Scientist: The target is a DinB-like domain-containing protein from Actinomycetes: MEPVTPDTKDWTWVLDRPCPECGFVAADVPARDLAGRLLANAASWARVLDGGPGVTRRPAPQVWSPTEYACHVRDVHRVFDERVRLMLEEDVPHFANWDQDETAVQQRYDLQDPVVVGRELTVAASAVAERYAAVPDDAWGRAGIRSNGSEFTVESLGRYHLHDVVHHLHDVSGAMRKDT

The starting nanobody, numbered sequentially along its chain, is: QVQLQESGGGLVAAGGSLRLSCAASGNIFSLFAMGWYRQAPGKERELVASISAFYGTYYADSVKGRFTISRDNAKNTVYLAMASLKPEDTAVYYCAASKREFSIRTGLRASTVDYWGQGTQVTVSS

Colleague: All structures and binding outcomes here are computed predictions, not measurements.

Scientist: What does L31M+Y55D+E101G+S103R do?

Colleague: It is predicted to bind far more weakly, so the start remains the reference. Originally, Leu31 in CDR1 rests against target Arg78, and Tyr55 in CDR2 hydrogen-bonds to target Gln106. In CDR3, Glu101 and Ser103 hydrogen-bond to target Glu82, Arg85 and His94. The mutant finds no reliable pose, and no single substitution can be blamed.

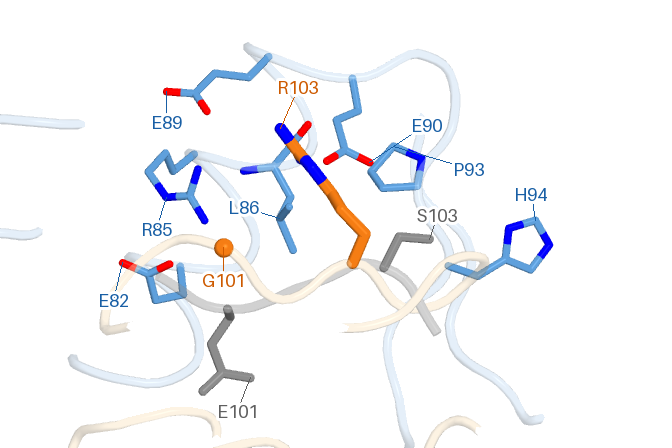
S103R and E101G overlaid on the reference pose near target Glu82, Arg85 and Pro93, with old side chains gray, new ones orange and target residues blue. These views use one predicted model apiece and draw its polar contacts as dashes; only those that persist from model to model count as bonds in the text.

Scientist: And I104E, in CDR3?

Colleague: The modelled interface improves, making this the reference. Glutamate keeps isoleucine's main-chain hydrogen bond with target His94 and packs against target Phe95 instead of Ala96. In CDR2, Phe54 gains a main-chain bond with target Asp99, while Tyr55 loses its bond to target Gln106. The new charge forms no salt bridge, so its local contacts don't readily explain the gain.

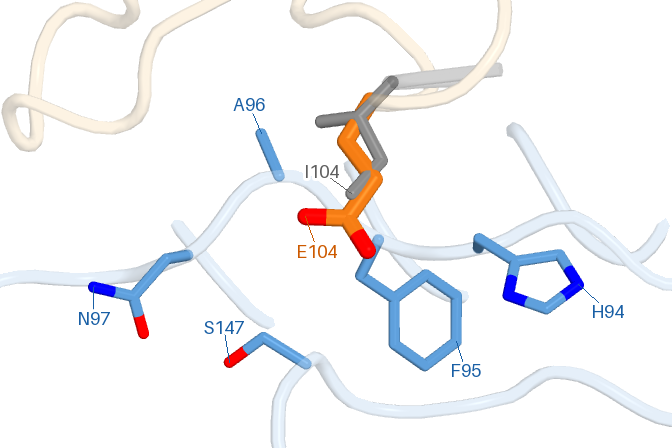
I104E beside target His94, Phe95 and Ala96.

Scientist: What about Y55L?

Colleague: The predicted effect is negative. The CDR2 tyrosine lies against target Glu102, Thr103 and Gln106, whereas the leucine mutant has no dependable placement. A branched, nonpolar side chain may suit that polar patch less well than a ring with a hydroxyl.

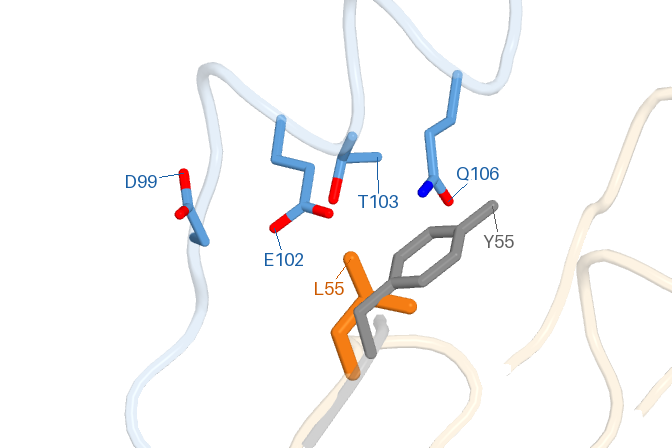
Y55L near target Glu102, Thr103 and Gln106.

Scientist: How does L31R+F54L+Y55S+G56L fare?

Colleague: It is predicted to diminish binding sharply, and no convincing pose emerges. CDR2 gives up the Phe54 ring against target Val79 and Trp98, the Tyr55 ring, and the flexibility of Gly56, whose backbone bonds to target Asn97. Arg31 might also be repelled by target Arg78.

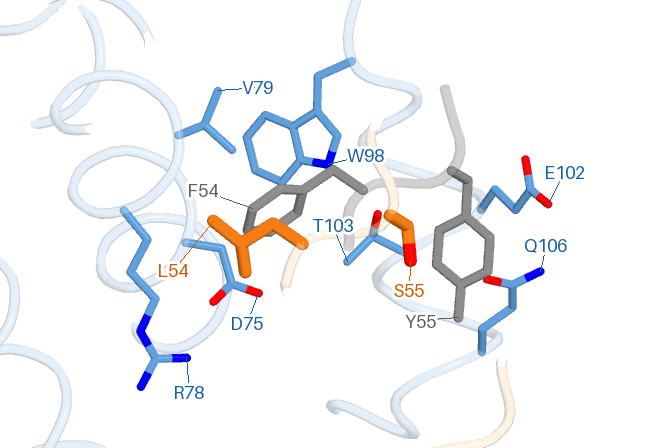
F54L and Y55S near target Val79, Trp98 and Thr103.

Scientist: Suppose the mutant is S30V+E104Q?

Colleague: The modelled interface deteriorates, despite new contacts. In CDR1, Val30 packs against target Gln107, which serine only grazes. Gln104 keeps the main-chain bond with target His94, trades Phe95 for Ala96 and bonds to the backbone of target Asn97. Losing the negative charge could matter, but the contacts leave the decline unexplained.

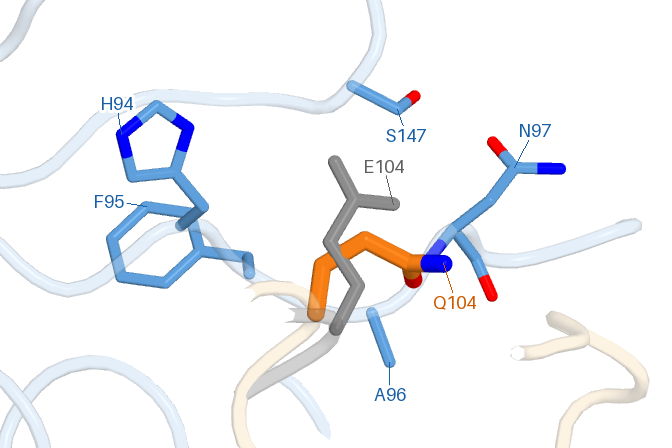
E104Q beside target His94, Ala96 and Asn97.

Scientist: What happens with F54W+R105N?

Colleague: This pair is predicted to bind more tightly and becomes the reference. Trp54 keeps phenylalanine's contacts and also reaches target Arg78 and Thr103, as a larger ring might. In CDR3, Asn105 still lies against target His94 but lacks arginine's hydrogen bond to it, and Ser103 switches its bond from that histidine to target Glu90. Either substitution could be responsible.

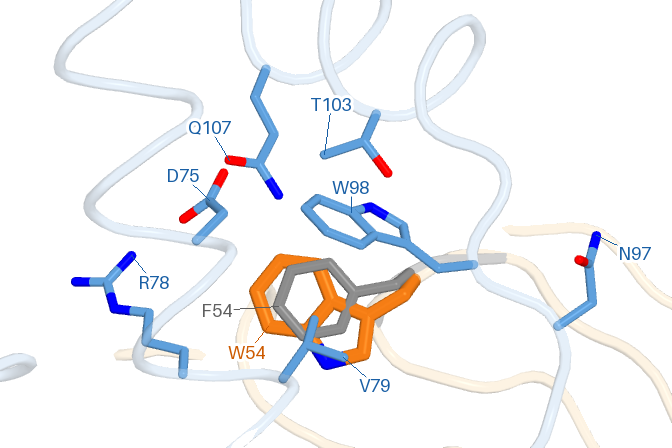
F54W among target Arg78, Val79, Trp98 and Thr103.

Scientist: And S30A+W54I+Y55G+T112D?

Colleague: The predicted effect is positive, so all four carry forward into the reference. The pose shifts. Ile54 sits on target Val79, Ala96 and Trp98, a compact hydrophobic match replacing tryptophan's wider reach, and Gly55 gives up tyrosine's contacts. Ala30 now packs against target Gln107, while Asp112 in CDR3 just brushes target Arg85. Binder Arg100 moves its salt bridge from target Glu89 to Glu82. Perhaps a slimmer CDR2 lets the nanobody settle differently, though no substitution is isolated.

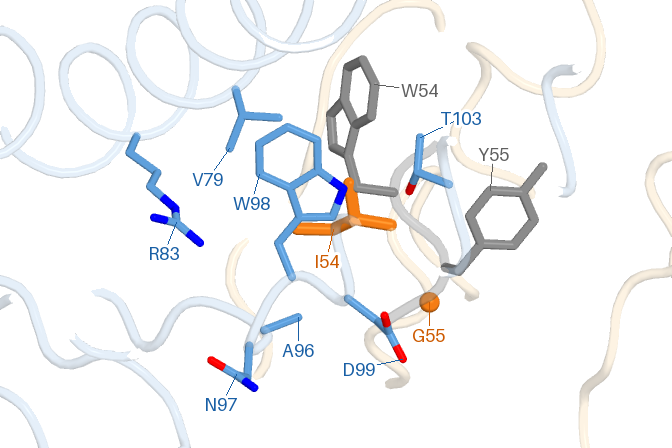
W54I and Y55G near target Val79, Ala96 and Trp98.

Scientist: What about F102P+S103R, both in CDR3?

Colleague: Predicted binding is much weaker, without a trustworthy pose. Phe102 hardly meets target Leu86, but proline could distort the loop. Ser103 hydrogen-bonds to target Glu90 and packs against Pro93, where arginine may be too long despite its complementary charge.

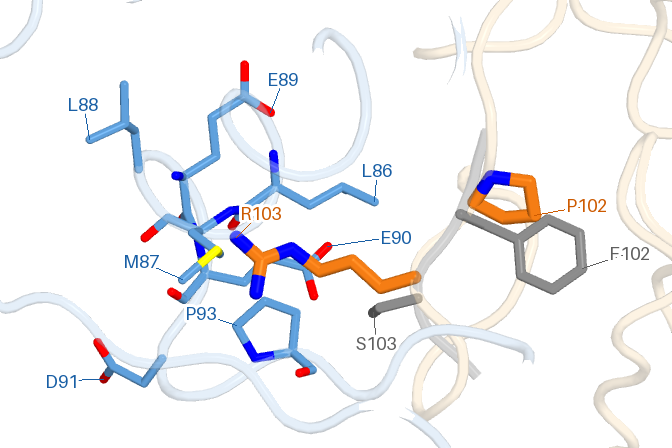
S103R and F102P overlaid on the reference pose near target Leu86, Glu90 and Pro93.

Scientist: How about I54L+E104Q+N105D+R109M?

Colleague: The modelled interface deteriorates badly, leaving no clear placement. Leucine reshapes the side chain on target Val79 and Trp98, and Gln104 removes a charge. Asp105 cannot donate side-chain hydrogen bonds, as Asn105 may do to the backbone of target Val92 and His94. Met109, in CDR3, cannot form arginine's salt bridge with target Glu89. Any of these could contribute.

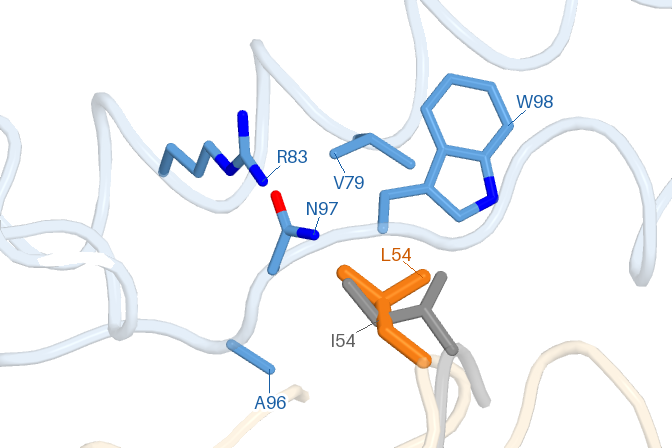
I54L beside target Val79, Ala96 and Trp98.

Scientist: What does G56Y+N105S+R109H+D112K give?

Colleague: A strongly negative predicted effect, with the pose unresolved. Tyrosine adds bulk where Gly56 skims target Ala96. Serine may be too short for Asn105's bonds, and mostly neutral histidine is a poor substitute for Arg109 opposite target Glu89. Lys112 would also put a positive charge near target Arg85.

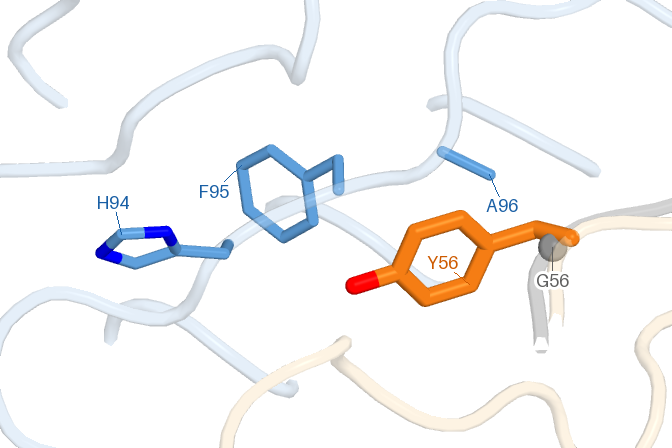
G56Y overlaid on the reference pose near target His94, Phe95 and Ala96.

Scientist: And L31F+R100Y+S103A+R109S?

Colleague: It is predicted to bind far more weakly and cannot be placed reliably. Leu31 now only grazes target Arg78 and Gln107. The likelier costs lie in CDR3, which loses the arginines paired with target Glu82 and Glu89, along with the serine hydroxyl facing target Glu90.

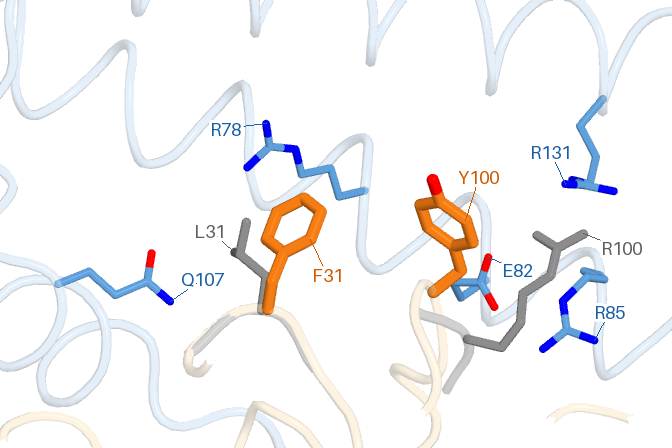
L31F and R100Y overlaid on the reference pose near target Arg78, Glu82 and Arg85.

Scientist: What comes of E101L+D112S?

Colleague: The pair is predicted to diminish binding greatly, and no firm pose results. Glu101 packs against target Glu82 and bonds through its backbone to Glu82 and Arg85. Leucine retains that backbone, so those bonds alone don't explain the loss. Removing negative charge near target Arg85, at either position, may matter.

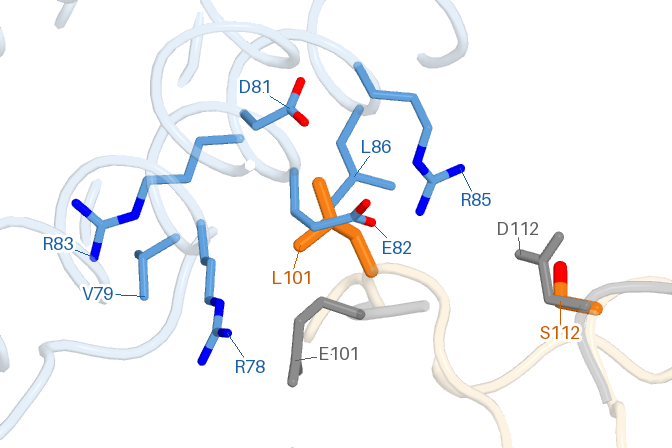
E101L and D112S overlaid on the reference pose near target Glu82 and Arg85.

Scientist: What about L31Q+S103M?

Colleague: The modelled interface deteriorates severely, with no credible pose. Since Leu31 makes so little contact, I suspect Met103, which is bulkier than serine and has no hydroxyl for target Glu90, although Gln31 isn't ruled out.

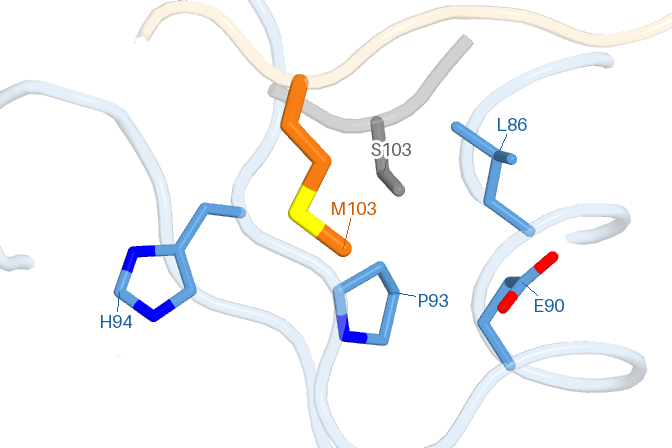
S103M near target Glu90, Pro93 and His94.

Scientist: How does L31I+G56P+E101R+D112S do?

Colleague: Much weaker binding is predicted, and the placement is uncertain. Ile31 is a mild change at the interface's edge, but proline could strain CDR2 where glycine is flexible. Replacing Glu101 with arginine and Asp112 with serine makes the binder more positive near target Arg85, plausibly causing repulsion.

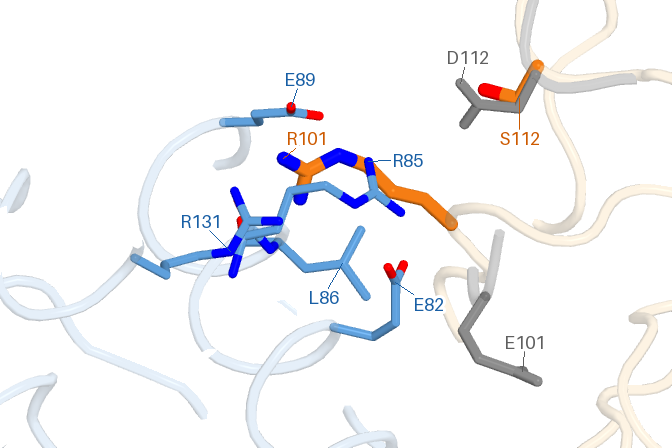
E101R and D112S overlaid on the reference pose near target Glu82, Arg85 and Arg131.

Scientist: And R100K+N105L?

Colleague: The predicted effect is heavily negative. The pose moves, and neither new residue keeps a stable target contact. Arg100's salt bridge with target Glu82 disappears, as do Asn105's bonds to target Val92 and His94 and Ser103's to target Glu90. Lysine preserves charge but not arginine's hydrogen-bonding geometry, and leucine has no polar side-chain group, so either could unseat the loop.

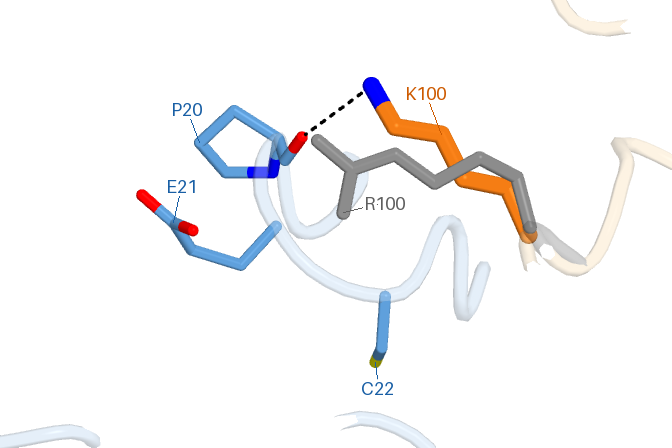
R100K, with the reference binder overlaid on the mutant's pose, near target Pro20, Glu21 and Cys22.

Scientist: What does E104W do alone?

Colleague: It is predicted to diminish binding substantially. Tryptophan keeps the main-chain bond with target His94 and packs against His94, Phe95 and Ser147, where glutamate rests on Ala96. Its neighbours change partners or lose them: Ser103 leaves target Glu90 for His94, and Asn105 loses its bonds to the target backbone. The bulky ring seems to gain packing at the expense of the loop's polar network.

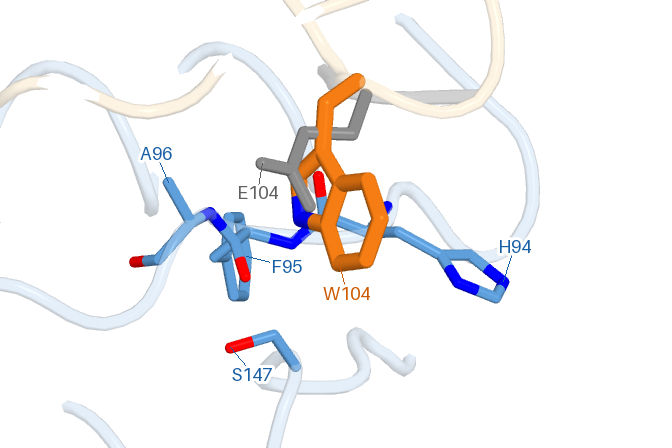
E104W beside target His94, Phe95 and Ser147.

Scientist: And F102S+S103M?

Colleague: This mutant is predicted to bind far more weakly, with no settled pose. Methionine again removes the hydroxyl facing target Glu90. Phe102 has little contact with target Leu86, but its ring might support CDR3 in a way serine cannot.

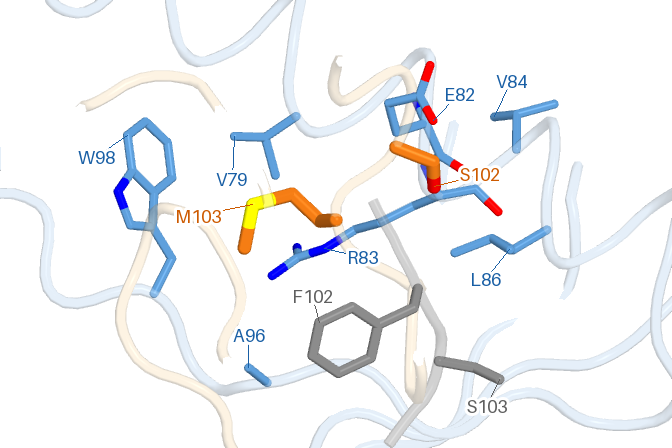
S103M and F102S overlaid on the reference pose near target Glu82, Arg83 and Leu86.

Scientist: Which design is best overall?

Colleague: The one combining S30A+F54I+Y55G+I104E+R105N+T112D. It is predicted to bind much more tightly than the start, with a confidently modelled interface.

Its sequence is: QVQLQESGGGLVAAGGSLRLSCAASGNIFALFAMGWYRQAPGKERELVASISAIGGTYYADSVKGRFTISRDNAKNTVYLAMASLKPEDTAVYYCAASKREFSENTGLRASDVDYWGQGTQVTVSS

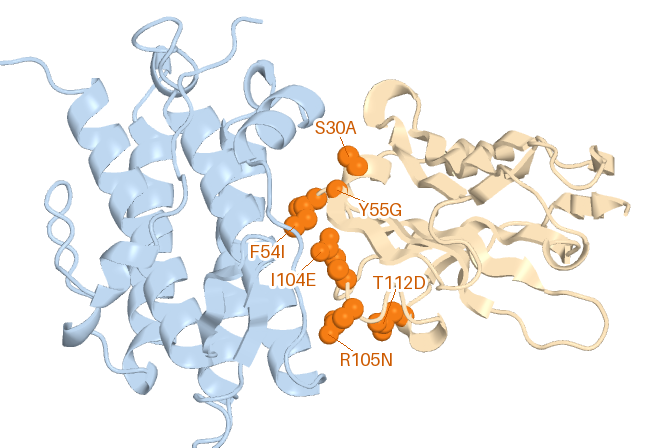
The whole final complex, with the target pale blue, the binder pale orange and side chains that differ from the start as orange spheres.

Scientist: So what does this target want from a binder?

Colleague: The predictions favor a polar CDR3 laid along the target's Glu82–Glu89 helix and the following loop. Arginines at binder positions 100 and 109 pair with target Glu82 and Glu89, despite Arg85 nearby, while Glu101 adds backbone bonds. Small hydroxyl-bearing Ser103 and Thr106 meet target Glu90. Glutamate is preferred at 104, which bonds main chain to main chain with target His94, and Asn105 bonds to the backbone of target Val92 and His94.

They also favor a hydrophobic residue at binder position 54 against target Val79 and Trp98, in the best design isoleucine followed by glycine. At the edge, binder Ala30 packs against target Gln107 and framework Asn73 hydrogen-bonds to target Gln106.

They disfavor tryptophan at 104 and, while 54 is phenylalanine, leucine at 55. Bulk at 103, replacing Gly56, and removing the charges at 100, 101, 109 or 112 also look risky, though those appear only in combination with other substitutions.